Researcher: The target is the plasmid-derived single-stranded DNA-binding protein from Dyadobacter, possibly one domain of it.

Target sequence: MQNLTIIGNLGDDAKQVDLKDWKPFLAFSVACTRKNKAGESLTQWYNCRTSNLALLEHLTKGKKLHISGRPDFSTFTDKDGEAKVSVNISVDRIDLI

Starting nanobody, numbered sequentially from its first residue: QVQLQESGGGLVQPGGSLRLSCTASESTLSNVNVGWYRQISGKERELVARIEDSDDSTDYSDSVKGRFTITRDNTKNTVYLQMNSLKRGDTAVYYCNAILWVGRNLENIWGQGTQVTVSS

Structure prediction before any mutation:
């Protein structure tokens, strides 16, 4: 079992994703920000999805969330040719703070 | 760039078996929605089997239920379609489909397809 727990802020309003052959879900991104010793802000983004559609009207830009769920990881190449990692969470629990 | 690759298609006699494999480049297939589709010549692409990200629950079209089995092997990052008791009507191009994050965008990703031909 793998579980990832974060506290962060919604980057934008959650969106409902409707696909023909799949159950609908909500998709959103969460930013976790910390400062290093030099006072610089460091932000890690997490891609999230939840099957709890009732949250759509509550998951609005800037909301602070406590999230736990099952992680998966993917890589992609950005426009400059650099390899990047996406950290993705299938949400099991969300608490609005 | 995230890509899906199918393998395992080919020519087989009626009543035979094939196992299709789907792998992803640059993504894990664990905890993601994966489906097998087929396109019979002259028809629309149709869902054959799916495995859900949340609980690995599976679902099948009526035309293949009891004959086809979808499975996920996370140690090999592979989703399989075991096709048993093949019929001439199963002749089609078979496509792997997954709903994957590419960067910060959720994308509906398709493989290029693998031909399955059931003929005597």
């Amino acid at each position: 079992m793998q579980n990832l727990t974060i506290i962060g802020n919604l980057g934008d309003d959650a969106k409902q994703v409707d696909l023909k052959d799949w159950k609908p879900f909500l998709a959103f991104s969460v930013a976790c920000t910390r400062k290093n010793k030099a006072g610089e802000s460091l932000t890690q983004w997490y891609n999230c999805r939840t099957s709890n559609l009732a949250l759509l009207e509550h998951l609005t830009k800037g909301k602070k969330l406590h999230i736990s769920g099952r992680p998966d990881f993917s890589t992609f190449t950005d426009k400059d040719g650099e390899a990047k990692v996406s950290v993705n969470i299938s949400v099991d629990r969300i608490d609005l703070i | 760039q995230v890509q899906l690759q199918e393998s395992g298609g080919g020519l087989v006699q009626p009543g035979g078996s094939l196992r299709l494999s789907c792998t992803a480049s640059e993504s894990t297939l664990s905890n993601v929605n994966v489906g097998w589709y087929r396109q019979i010549s002259g028809k629309e692409r149709e869902l054959v089997a799916r495995i859900e990200d949340s609980d690995d629950s599976t679902d099948y079209s009526d035309s293949v239920k009891g004959r086809f089995t979808i499975t996920r092997d996370n140690t090999k990052n592979t989703v399989y379609l075991q096709m048993n008791s093949l019929k001439r009507g199963d002749t089609a191009v078979y496509y792997c489909n997954a709903i994957l994050w590419v960067g910060r965008n959720l994308e509906n990703i398709w493989g290029q397809g693998t031909q399955v031909t059931v003929s005597s």

Structures and binding outcomes alike are computational estimates from predicted interfaces; nothing here has been measured. What does T28I do?

Modeller: Thr28 sits in the binder's CDR1, where its backbone pairs with the backbone of the target's Phe73 and its side chain also hydrogen-bonds to that backbone. The mutation is predicted to be neutral, so the parent sequence stays as it is. Ile28 keeps the backbone pairing and swaps the side-chain hydrogen bond for packing on Phe73. Greasy contact probably just offsets the lost polar one.

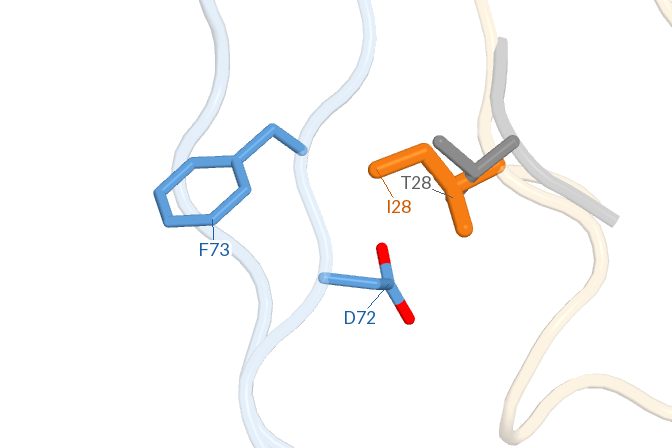
T28I close-up, with the old side chain gray, the new one orange and the target's Asp72 and Phe73 blue. Only one of the repeated predictions is pictured each time, with dashes for its possible hydrogen bonds; some don't hold up in repeat predictions, and the text doesn't count them.

Researcher: And V32F, also in CDR1?

Modeller: Val32 only grazes the target's Arg49 and Asp72. This design ranks level with its parent in the predictions, and the parent sequence is unchanged. Phe32 reaches Asp72 and packs there, but Thr28 loses its side-chain hydrogen bond to the Phe73 backbone. A ring with no polar group probably gains little beside a charged acid.

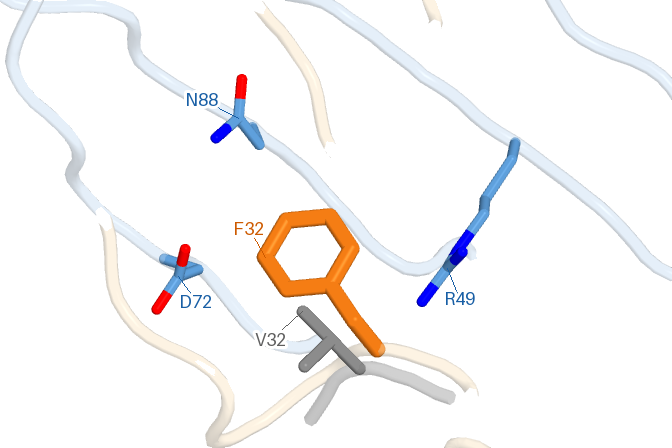
V32F close-up, with the target's Arg49, Asp72 and Asn88.

Researcher: What about V32Y at the same position?

Modeller: The starting point is again Val32, with its slight contact to Arg49 and Asp72. This time the design is expected to be a stronger binder, and it becomes the new parent sequence. Tyr32 packs on both target residues and hydrogen-bonds to Asp72, while the binder's Trp101 now packs on Arg49. Thr28 loses the same hydrogen bond as with Phe, so the hydroxyl's polar contact is a likely source of the gain.

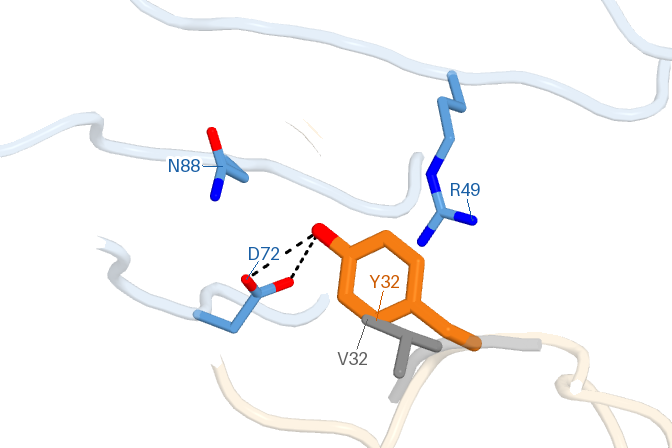
V32Y close-up, with the target's Arg49, Asp72 and Asn88.

Researcher: With Tyr32 in the parent, what does Y32W do?

Modeller: Tyr32 packs on Arg49 and Asp72 and hydrogen-bonds to Asp72. The modelled interaction gets weaker with the mutation, so Tyr32 is kept. Trp32 retains all of those contacts, and Thr28 and Asn31 even gain hydrogen bonds, though Trp101 no longer packs on Arg49. The contacts don't clearly explain the drop; Trp's extra bulk may fit less well.

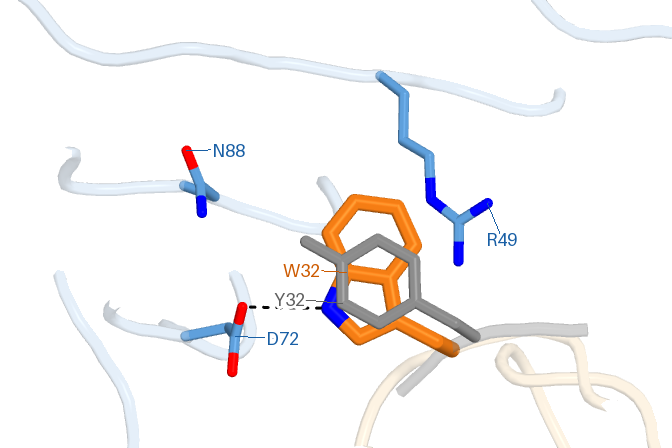
Y32W close-up, with the target's Arg49, Asp72 and Asn88.

Researcher: Now two mutations together: E26Y in CDR1 and R104Y in CDR3.

Modeller: Glu26 pairs backbone to backbone with the target's Thr75, and its side chain also touches that residue. Arg104 packs on the target's Trp45. The pair is predicted to be beneficial, and both mutations enter the parent sequence. Tyr26 keeps only the backbone pairing, while Tyr104 packs on Phe76. Aromatic contact with Phe76 may help, but the two changes can't be separated.

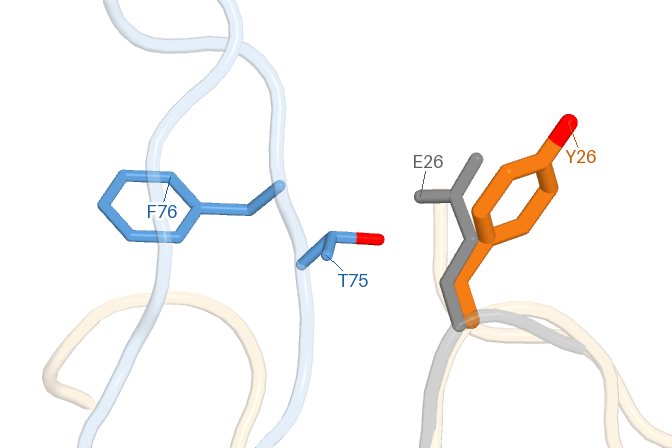
E26Y close-up, with the target's Thr75 and Phe76.

Researcher: Another pair: Y32T and W101S.

Modeller: Tyr32 has its contacts with Arg49 and Asp72, and Trp101, in CDR3, packs on the target's Asn47 and Asn88. The design is predicted to bind far more weakly, and the parent sequence stands. Thr32 only packs on Asp72, and Ser101 keeps Asn47 plus a backbone hydrogen bond to Asn88. Two large aromatic side chains become small ones, so lost packing surface is the probable cause, with the shares unknown.

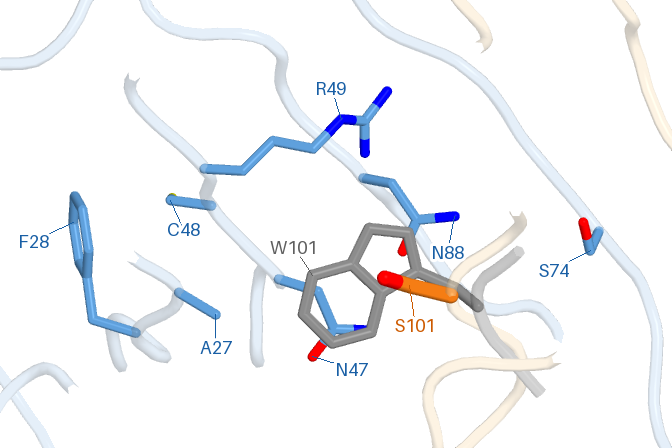
W101S close-up, with the target's Ala27, Phe28, Asn47, Cys48, Arg49, Ser74 and Asn88.

Researcher: G35S looks tiny. Does it matter?

Modeller: Gly35, at the end of CDR1, comes only marginally near the target's Trp22. Even so, this design ranks lower, and Gly35 stays. Ser35 makes no better contact itself, but Tyr37 and Leu47 stop packing on the target's Asp21, and Arg50 stops packing on Trp22. Ile99 gains Trp22 in exchange. The added side chain may disturb its neighbours.

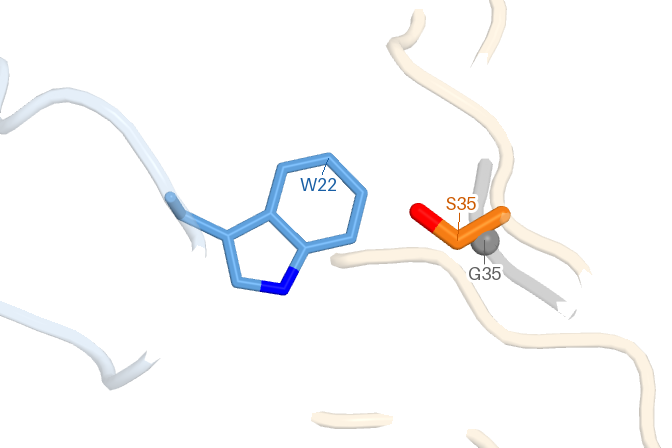
G35S close-up, with the target's Trp22.

Researcher: Next, Y32H with Y104P.

Modeller: In the parent sequence, Tyr32 packs on Arg49 and Asp72 and hydrogen-bonds to Asp72, and Tyr104 packs on Phe76. The combination is predicted to be deleterious and is not carried forward. His32 keeps Asp72 but gives up Arg49, while Pro104 leaves Phe76 and barely meets Asn47. Less aromatic surface at both positions is a plausible reason, though neither mutation can be blamed alone.

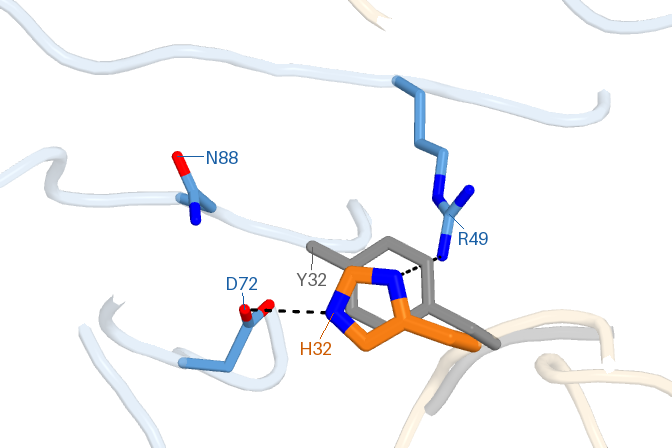
Y32H close-up, with the target's Arg49, Asp72 and Asn88.

Researcher: And Y32D with N33L, side by side in CDR1?

Modeller: Tyr32 is the residue on Arg49 and Asp72; Asn33 packs on the target's Trp22. The pair is expected to be a weaker binder, so the parent sequence is unchanged. Leu33 spreads its packing over Trp22, Phe25 and Arg49, but Asp32 sits close to Asp72, which carries the same charge. That repulsion probably costs more than the extra contacts return.

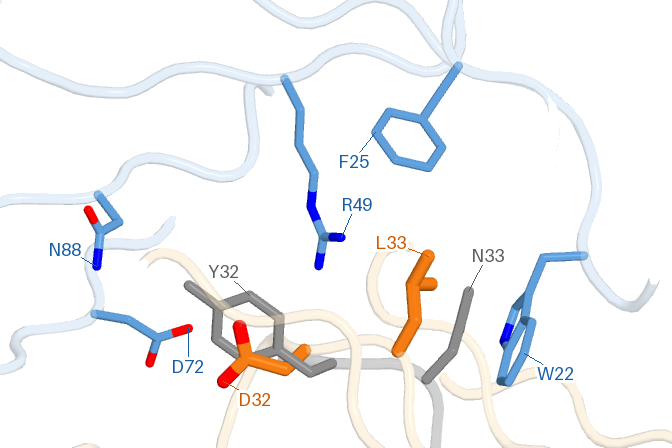
Y32D and N33L close-up, with the target's Trp22, Phe25, Arg49, Asp72 and Asn88.

Researcher: Does Y32P with Y104F fare differently?

Modeller: The residues replaced are again the Tyr on Arg49 and Asp72 and the Tyr on Phe76. The modelled interaction gets weaker here too, and neither mutation is kept. Pro32 has no steady contact with the target, and Phe104 only skims Trp45, Asn47 and Phe76. Losing everything Tyr32 provides is a likely part of it; the share due to Phe104 is unclear.

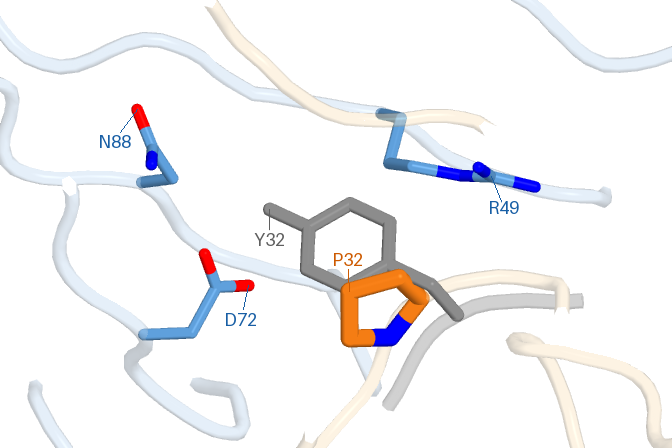
Y32P close-up, with the target's Arg49, Asp72 and Asn88.

Researcher: Turning to CDR3, what about I99L?

Modeller: Ile99 packs on the target's Leu19. The swap makes almost no difference to the predicted ranking, and the parent sequence keeps Ile99. Leu99 still packs on Leu19 and adds Phe25. The two side chains are alike in size and greasiness, which fits the flat result.

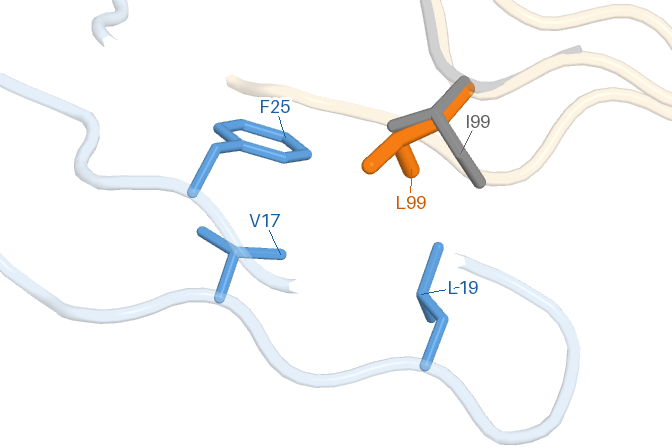
I99L close-up, with the target's Val17, Leu19 and Phe25.

Researcher: N31D with Y32H would put an acid in CDR1.

Modeller: Asn31 makes a hydrogen bond to Arg49 through its own backbone, next to Tyr32 with its Arg49 and Asp72 contacts. This design is predicted to bind more weakly, and the parent sequence remains. Asp31 forms a salt bridge with the target's Arg70, but the backbone bond to Arg49 goes, and His32 only packs on Asp72. The new charge pair apparently doesn't make up for the combined losses.

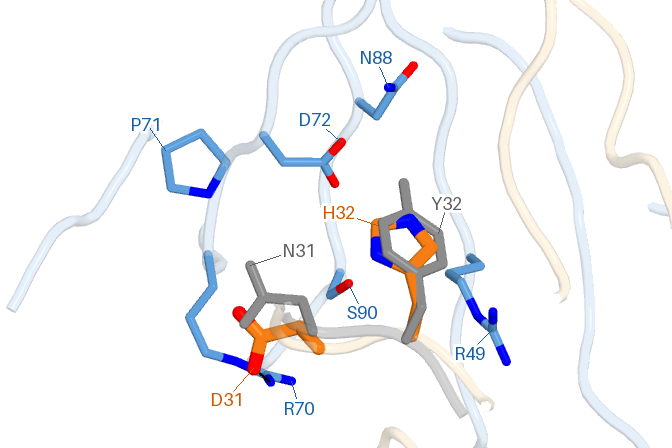
N31D and Y32H close-up, with the target's Arg49, Arg70, Pro71, Asp72, Asn88 and Ser90.

Researcher: W101F alone keeps an aromatic ring. Is that enough?

Modeller: Trp101 packs on Asn47 and Asn88. With Phe there, the design ranks far lower, so Trp101 stays. Phe101 still packs on both residues and even adds a backbone hydrogen bond to Ser74, so the listed contacts don't account for the size of the drop. Phe's smaller ring may fill the site less completely.

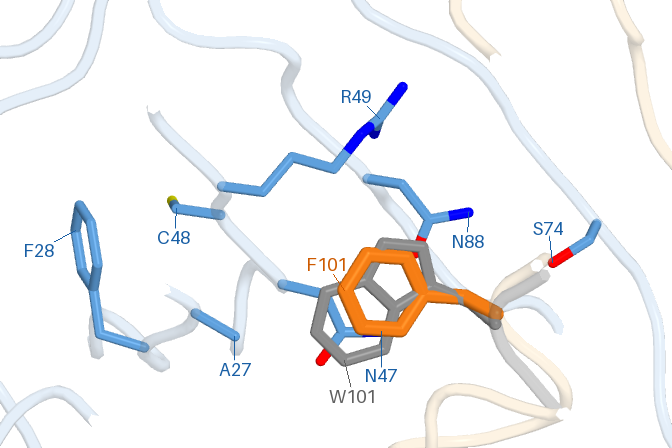
W101F close-up, with the target's Ala27, Phe28, Asn47, Cys48, Arg49, Ser74 and Asn88.

Researcher: What if Y26E restores the original residue, combined with Y32I?

Modeller: Tyr26 contributes a backbone pairing with Thr75, and Tyr32 its packing and hydrogen bond. The pair is predicted to be strongly deleterious, and the parent sequence holds. Glu26 keeps the pairing and regains a hydrogen bond to Thr75, whereas Ile32 packs on Asp72 alone. Ile can't hydrogen-bond through its side chain, a probable part of the loss, but Glu26 may contribute too.

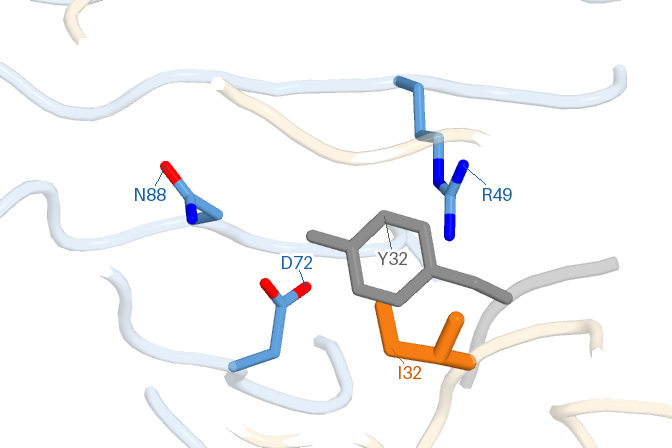
Y32I close-up, with the target's Arg49, Asp72 and Asn88.

Researcher: In CDR2, consider R50W with D53Q.

Modeller: Arg50 packs on Trp22, and its side chain hydrogen-bonds to the backbone of the target's Asp21. Asp53 forms a salt bridge with Arg49. Together the mutations are expected to give a much weaker binder, and neither is adopted. Trp50 still packs on Trp22 but loses the hydrogen bond, and Gln53 bonds to Arg70 instead. Gln is uncharged, so the missing salt bridge is a likely contributor.

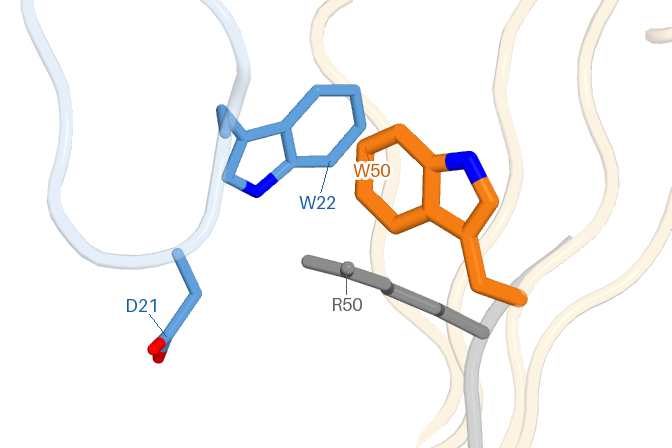
R50W close-up, with the target's Asp21 and Trp22.

Researcher: And R50P with T28S?

Modeller: Arg50 has the same two contacts, and Thr28 packs on Asp72. This design ranks higher, and both mutations join the parent sequence. Pro50 still packs on Trp22 without the hydrogen bond to Asp21, Ser28 only brushes Asp72 and Phe73, and Trp101 regains packing on Arg49. A compact, greasy residue may suit Trp22, but the pair leaves the credit undivided.

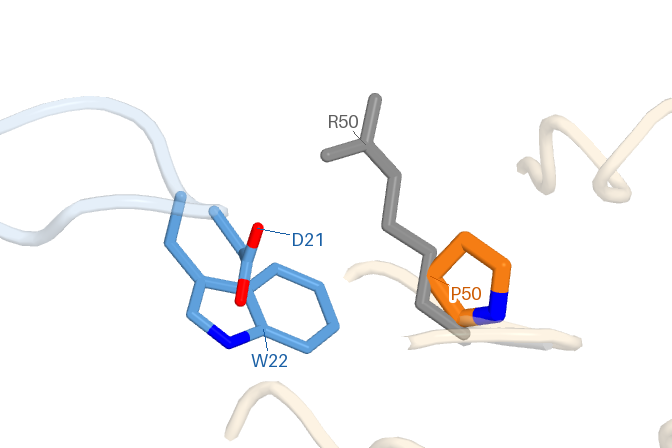
R50P close-up, with the target's Asp21 and Trp22.

Researcher: Where does that leave the best design?

Modeller: It is this last one, carrying E26Y, T28S, V32Y, R50P and R104Y, and it is predicted to bind far more tightly than the starting nanobody.

Final nanobody sequence: QVQLQESGGGLVQPGGSLRLSCTASYSSLSNYNVGWYRQISGKERELVAPIEDSDDSTDYSDSVKGRFTITRDNTKNTVYLQMNSLKRGDTAVYYCNAILWVGYNLENIWGQGTQVTVSS

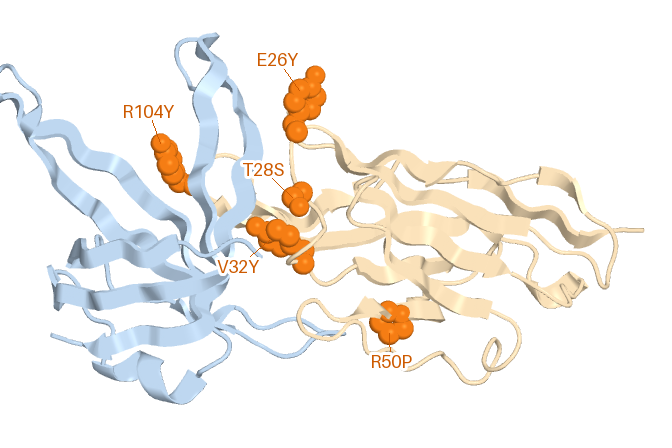
The whole final complex, target pale blue and binder pale orange, with the side chains that differ from the start as orange spheres.

Researcher: So what does this target want from a binder?

Modeller: The predictions favor Tyr at position 32, able to pack on Arg49 and hydrogen-bond to Asp72. Phe there is no better than the original Val, Trp is worse than Tyr, and an acid facing Asp72 is best avoided. Position 101 wants Trp; even Phe costs a great deal.

Other lessons are less certain because mutations came together. Tyr at 104, against Phe76, appears in the better designs, as does Tyr26. Pro50 beside Trp22 looks favorable, and Asp53 is worth keeping for its salt bridge with Arg49. Gly35 should stay free of a side chain, judging by Ser. Position 99 needs a greasy residue near Leu19, with Ile and Leu about equal.